Biochemist: What surface does the nanobody cover on this DUF424 domain-containing protein from Parvarchaeum?

The target sequence is MAFSMKIHNKGESNEIIAVCDSALLGKTLNDDEKEIEFLVSPDFYGNETLEWDEIKIALIRGSNINIIGNDVVELASKEGIINQNNTIDINGIKHAQVYVI

The starting nanobody is QVQLQESGGGLVQAGGSLRLSCAASGNTNFILIMGWYRQAPGKERELVAGINNGGQTKYADSVKGRFTISRDNAKNTVYLQMNSLKPEDTAVYYCAVEAPDIRNPFSYYDYWGQGTQVTVSS

Predicted complex (target, then binder):
């Protein structure tokens, strides 16, 4: 399993850690029932091939996260980083966001 | 577009209670924060309470212990239970929702209800 990560506004209050399954990079996910068109953009998710161990620490330490993909969502859920309240389904692909208040 | 429908405002005597509700409809899949703001005449709009999609809450100091925010994610509805109301709580209460712009994740859209009057009499 390979992932891509990009950290936006690192060190600032609006820092976002963006992670996706690498296999999704550049793809557009469409869900007609929910009226969702979701581009898994390298501009937002980066353009890297990383192992879970390389991204796990960033997700545990981070505050605001945005993750897309069934592999990254499953692993983050096992670590307690996210739960069902944070997660939506886009035509069979899980997407989760945490935004600390 | 997200549309917000508020209900539950009105006139109540000091020490009384009200429950505000706000239902979100439209493109609700990416809503991150729902909350309540209020504006009294001649004052700036202020945050009363907010709740994120994970259930974390934040309250203004002036309402802590008296007001409780909650949300039903399945209904995209946020509630504000207001107990021990004081005349100082008199204001127009606005429902607000924050959702990210998927195409520009550093931007977000703020959506506002039309407001509901809460009046607390002595």
């Amino acid at each position: 399993m390979a992932f891509s990560m990009k950290i936006h506004n690192k060190g600032e209050s609006n820092e976002i850690i963006a992670v996706c399954d690498s296999a999704l990079l550049g793809k557009t996910l469409n869900d007609d029932e929910k009226e969702i068109e979701f581009l898994v953009s390298p501009d937002f998710y980066g353009n890297e091939t990383l192992e879970w161990d390389e991204i796990k620490i960033a997700l545990i330490r981070g505050s605001n996260i945005n993750i897309i993909g069934n592999d990254v969502v499953e692993l983050a859920s096992k670590e307690g980083i996210i739960n069902q309240n944070n997660t939506i389904d886009i035509n069979g692909i899980k997407h989760a966001q945490v935004y600390v208040i | 577009q997200v549309q917000l429908q508020e209900s539950g405002g009105g006139l109540v005597q000091a020490g009384g209670s009200l429950r505000l509700s706000c239902a979100a409809s439209g493109n609700t899949n990416f809503i991150l924060i729902m909350g309540w703001y209020r504006q009294a005449p001649g004052k700036e709009r202020e945050l009363v309470a907010g709740i994120n999609n994970g259930g974390q809450t934040k309250y203004a100091d002036s309402v802590k212990g008296r007001f409780t925010i909650s949300r039903d994610n399945a209904k995209n509805t946020v509630y504000l239970q207001m107990n021990s109301l004081k005349p100082e709580d008199t204001a127009v209460y606005y429902c607000a929702v924050e959702a990210p712009d998927i195409r520009n994740p550093f931007s977000y859209y703020d959506y506002w209800g039309q407001g509901t009057q809460v009046t607390v009499s002595s």

Structural biologist: It covers a patch of strands and neighbouring helices and loops, rich in aromatic residues and isoleucines. Binder CDR1 lies over target Ile36, Phe38, His95 and Tyr99, CDR2 meets Asn86 and the C-terminal stretch, and CDR3 reaches His8, Phe38 and Phe44. Numbering is sequential along each chain rather than by an antibody scheme. All structures and binding outcomes here are computed by a model, with nothing measured in an assay.

Biochemist: What does the first trial, Phe30→Lys in CDR1, do?

Structural biologist: It is predicted to impair binding. Binder Phe30 nestles among target Ile36, Phe38, Ile88, Ile90 and His95, whereas the lysine variant cannot be placed reliably. A charged amine probably suits this largely nonpolar patch poorly.

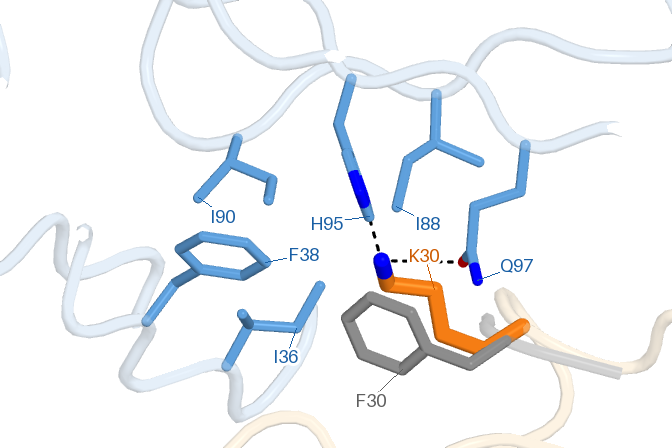
Phe30→Lys beside target Ile36, Phe38 and His95, with the old side chain gray, the new one orange and target residues blue. In every panel, a dashed line is a polar contact in that particular model; the text counts only contacts that most of the models share.

Biochemist: And Phe30→Leu/Glu98→Asp, in CDR1 and CDR3?

Structural biologist: That is a predicted loss, again with an uncertain pose. Leucine is hydrophobic but may fill the patch less well than a phenyl ring. Binder Glu98, which only grazes target Tyr99, shortens too, so either substitution could be responsible.

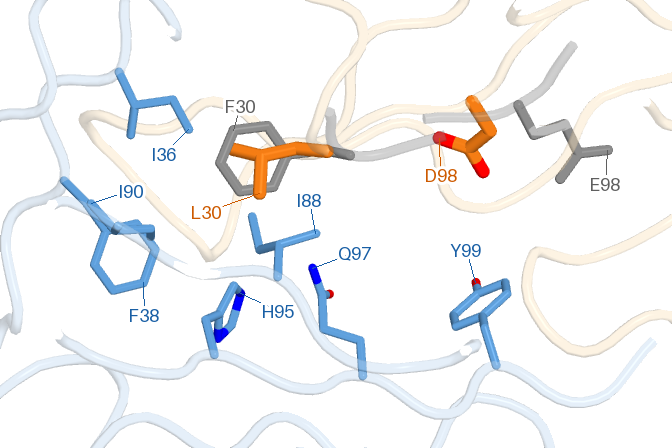
Phe30→Leu/Glu98→Asp with target Ile36, Phe38, His95 and Tyr99.

Biochemist: How does Asn29→Tyr/Pro100→Asn fare in those same loops?

Structural biologist: It is predicted to bind far more tightly and becomes the baseline. Binder Tyr29 keeps the asparagine's contacts with target Lys34 and Ile36 and adds Ile88. Binder Asn100 hydrogen-bonds to target Gln97, which the proline only brushed, and framework Asn73 gains a hydrogen bond to target Asn85. Added nonpolar surface and new polar pairings could both help, but this trial cannot separate them.

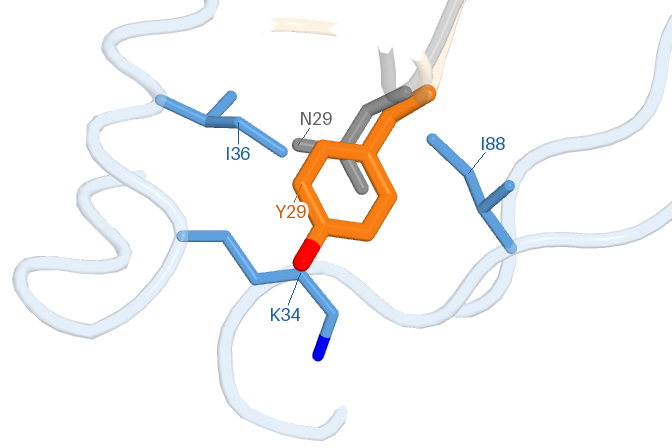
The Asn29→Tyr substitution with target Lys34, Ile36 and Ile88.

Biochemist: What about Asn52→Asp in CDR2?

Structural biologist: The variant is predicted to bind more weakly. Binder Asn52 hydrogen-bonds to the backbone of target Tyr99 and rests against Ile101, while aspartate keeps only a faint touch on Tyr99. The shapes are alike, so the likely problem is exchanging an amide, which can donate a hydrogen bond, for a charged carboxylate.

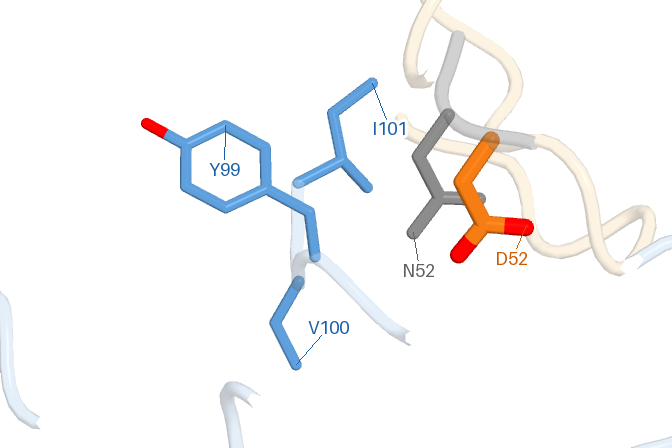
Asn52→Asp next to target Tyr99, Val100 and Ile101.

Biochemist: What happens with Leu32→Asp/Gly50→Asp, in CDR1 and CDR2?

Structural biologist: A large predicted loss, with no dependable pose. Binder Leu32 lies against target Gln97 and Tyr99, and binder Gly50 just reaches target Ile101. Burying carboxylates there would probably be costly, though the damage cannot be assigned to either one.

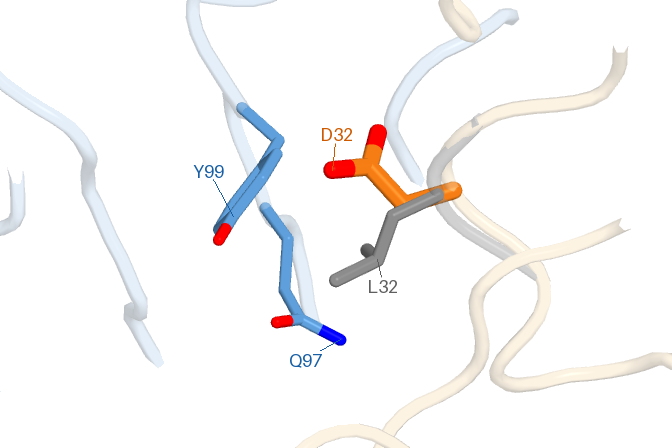
Leu32→Asp, laid onto the earlier design's pose, with target Gln97 and Tyr99.

Biochemist: And Gly54→Glu in CDR2?

Structural biologist: Predicted binding is essentially unchanged. The glycine skims target Asn86, whereas glutamate hydrogen-bonds to the backbone of target Asn83 and touches Val98. Meanwhile binder Asn53 exchanges its hydrogen bond to target Asn86 for one involving backbone, and binder Asn73 switches from target Asn85 to Asn86. The network seems to rearrange without net benefit, so the baseline keeps glycine.

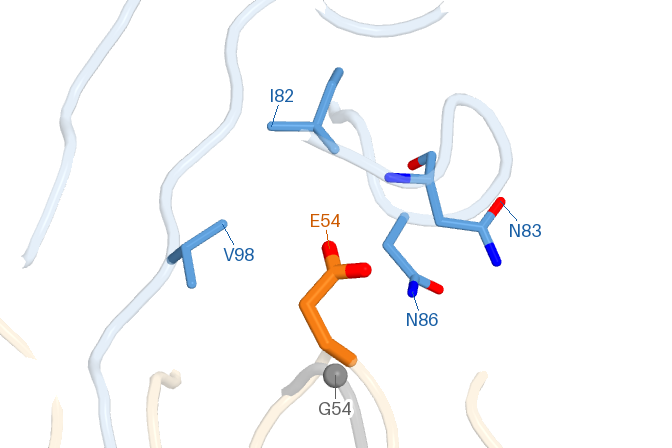
Gly54→Glu among target Ile82, Asn83, Asn86 and Val98.

Biochemist: What does Tyr108→Lys do in CDR3?

Structural biologist: It makes no appreciable predicted difference and is not kept. Both side chains lean on target Tyr99, so lysine's aliphatic stem may substitute for the ring. Binder Asn73 loses its hydrogen bond to target Asn85 at no evident cost.

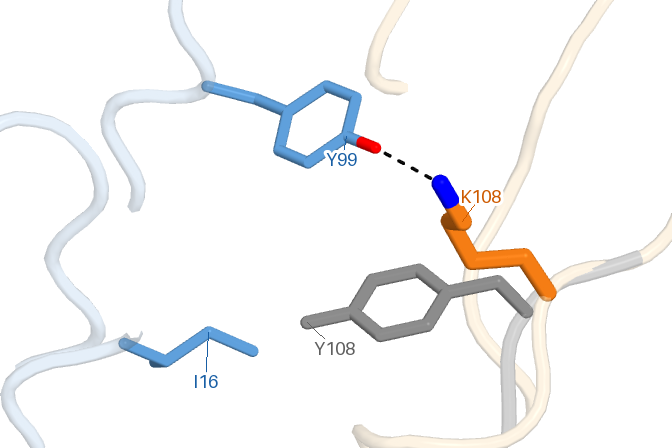
Tyr108→Lys with target Ile16 and Tyr99.

Biochemist: How about Asn52→Trp?

Structural biologist: This is predicted to impair binding severely, and the model cannot settle on a placement. The indole probably neither fits beside target Ile101 nor reproduces the asparagine's hydrogen bond to the target Tyr99 backbone.

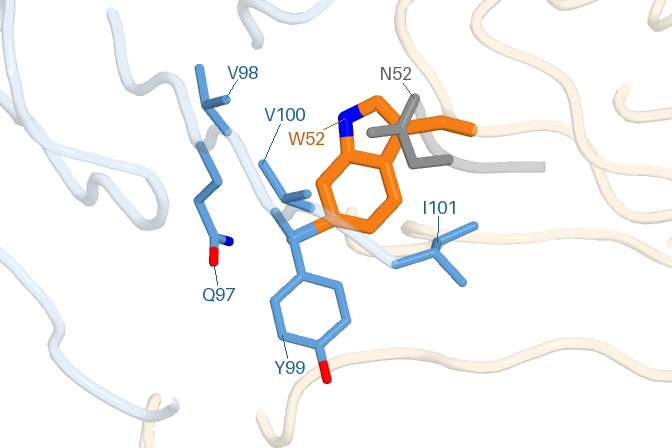
Asn52→Trp alongside the target stretch from Gln97 to Ile101.

Biochemist: And Glu98→Gln?

Structural biologist: The prediction is neutral, so the baseline stands. Glutamine grazes target Tyr99 just as glutamate does, and removing the negative charge alone appears to accomplish little.

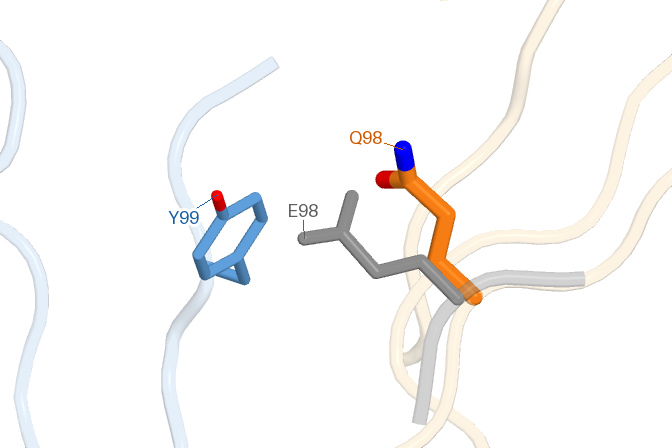
Glu98→Gln near target Tyr99.

Biochemist: What comes of Lys58→Tyr in CDR2?

Structural biologist: A predicted loss. Either side chain sits against target Ile101. The hydrogen bond between binder Asn73 and target Asn85 disappears, but it also does so harmlessly with Tyr108→Lys, so the contacts don't explain this result.

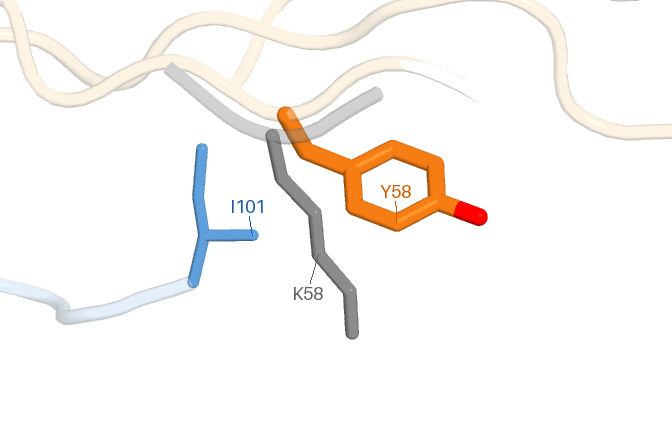
Lys58→Tyr beside target Ile101.

Biochemist: What about Glu98→Lys?

Structural biologist: It is predicted to improve binding, and Lys98 joins the baseline. The lysine lies against target Tyr99, which glutamate and glutamine hardly reach. Its longer hydrocarbon stem may explain that, and a positive charge can also interact favorably with an aromatic ring.

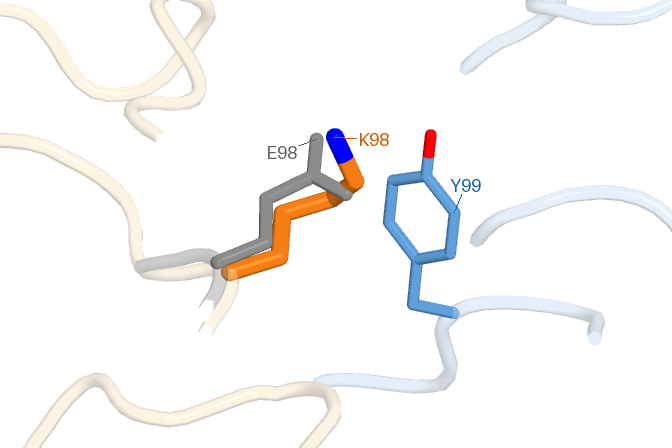
Glu98→Lys with target Tyr99.

Biochemist: And Asn100→Trp in CDR3?

Structural biologist: This variant is predicted to bind more tightly and becomes the baseline. Binder Asn100 offers a hydrogen bond to target Gln97, while tryptophan spreads across target Phe38, Asn66, His95 and Gln97. Broad contact with this partly aromatic surface apparently outweighs the lost bond.

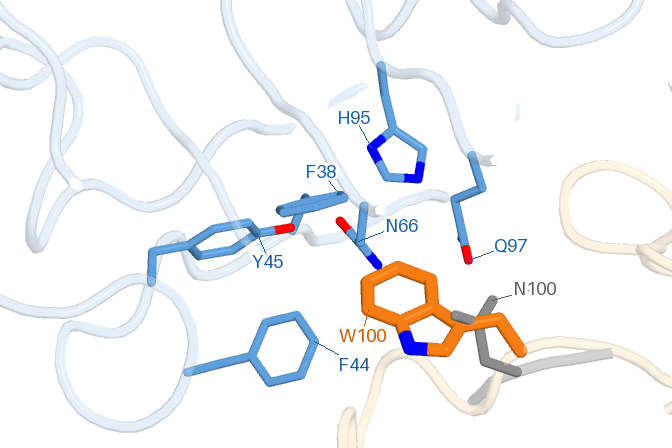
Asn100→Trp among target Phe38, Asn66, His95 and Gln97.

Biochemist: How does Leu32→Ile/Gly54→Asn compare?

Structural biologist: It comes out level in predicted binding, and neither substitution is kept. Binder Ile32 retains leucine's contacts with target Gln97 and Tyr99. Binder Asn54, unlike glycine, hydrogen-bonds to the backbone of target Ile81 and Asn83 and touches Ile82 and Val98. However, binder Asn53 again trades its bond to target Asn86 for one involving backbone. Binder Tyr29 picks up target Ile88, while binder Phe30 shifts from Ile88 to Ile90. These exchanges may simply cancel.

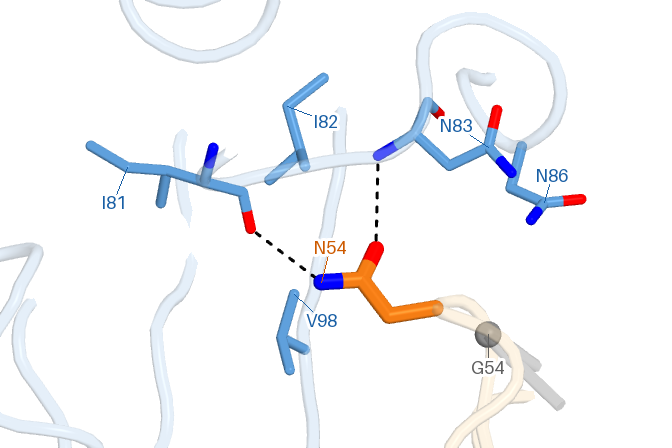
The Gly54→Asn substitution with target Ile81, Ile82, Asn83 and Val98.

Biochemist: And Gly54→Asn/Ala99→Val?

Structural biologist: Predicted binding holds steady, as does the baseline. Binder Asn54 makes the same backbone bonds and touches target Val98, while binder Asn53 loses its bond to target Asn86. Neither alanine nor valine at binder position 99, in CDR3, contacts the target consistently. New bonds at position 54 seem to come at its neighbour's expense.

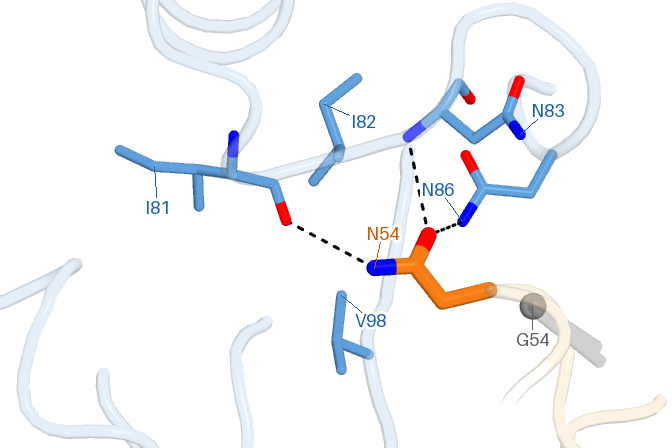
Gly54→Asn near target Ile81, Asn83, Asn86 and Val98.

Biochemist: What does Tyr29→Ser do?

Structural biologist: There is little predicted change, and tyrosine stays. The ring rests on target Lys34 and Ile36, whereas serine only brushes those and Ile88. The ring thus seems dispensable in this baseline, which cautions against crediting it with the earlier paired gain.

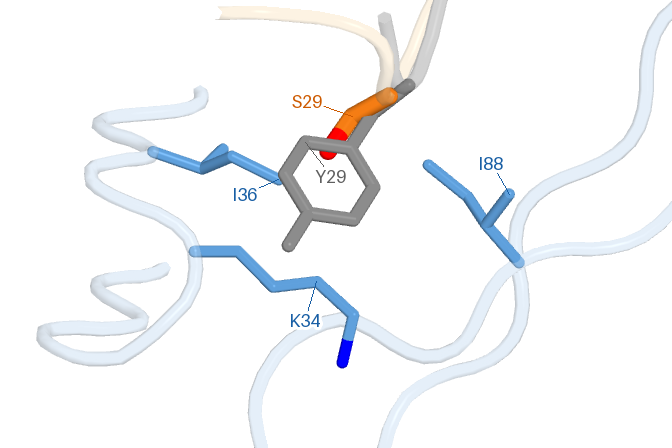
Tyr29→Ser with target Lys34, Ile36 and Ile88.

Biochemist: What about Asn52→Ile/Tyr108→Trp?

Structural biologist: The pair is predicted to bind far more weakly. Binder Ile52 still touches target Ile101 but lacks the hydrogen bond to the target Tyr99 backbone. Binder Trp108 meets target Ile16 and Tyr99, as the tyrosine does in this baseline. Given the other results at position 52, I suspect the missing bond, though the tryptophan could contribute.

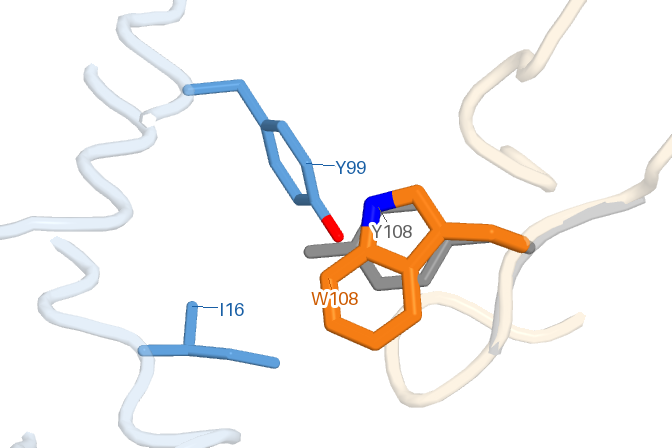
The Tyr108→Trp substitution beside target Ile16 and Tyr99.

Biochemist: And Leu32→Ile alone?

Structural biologist: It is neutral in the prediction, so leucine remains. Both isomers contact target Gln97 and Tyr99, suggesting that the site tolerates either branching pattern.

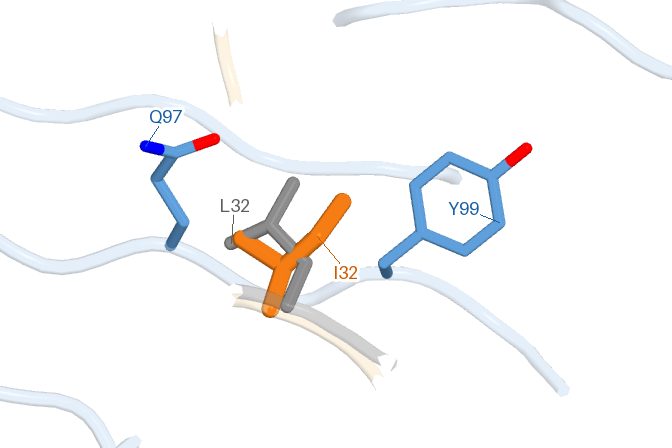
Leu32→Ile against target Gln97 and Tyr99.

Biochemist: Which design is best overall?

Structural biologist: The one carrying Asn29→Tyr/Glu98→Lys/Pro100→Trp relative to the start. It is predicted to bind far more tightly than the starting nanobody, with a confidently modelled interface.

Its sequence is QVQLQESGGGLVQAGGSLRLSCAASGNTYFILIMGWYRQAPGKERELVAGINNGGQTKYADSVKGRFTISRDNAKNTVYLQMNSLKPEDTAVYYCAVKAWDIRNPFSYYDYWGQGTQVTVSS

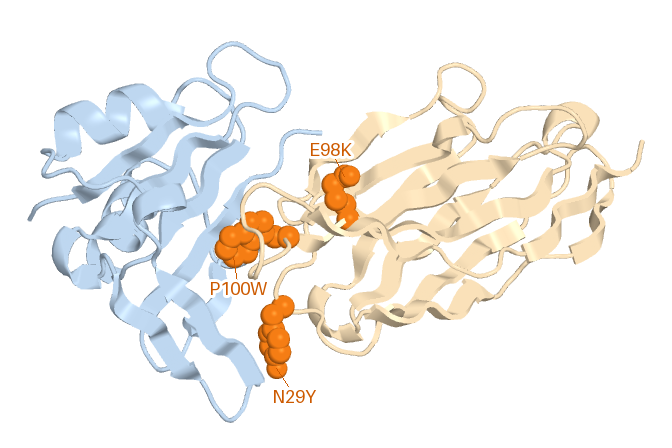
The whole final complex, with the target pale blue, the binder pale orange and side chains that differ from the start as orange spheres.

Biochemist: So what does this target want from a binder?

Structural biologist: The predictions favor large rings over the patch around target Ile36, Phe38 and His95, supplied by binder Phe30 and Trp100. Around target Tyr99, they favor a branched hydrophobic residue at binder position 32, lysine at 98, and the small amide of Asn52 bonding to the backbone. Beside target Ile101, lysine is preferred to tyrosine at binder position 58. Binder Ile33, Asn53, Ile102, Pro105 and Phe106 also contact the target, but no trial tests them.

Binder positions 29, 54 and 108 look more forgiving, and extra hydrogen bonds from 54 bring no predicted gain. The predictions argue against lysine at 30 and against an acidic or bulky replacement for Asn52. On the weaker evidence of paired substitutions, they also disfavor isoleucine at 52, leucine at 30 with aspartate at 98, and aspartates at 32 and 50.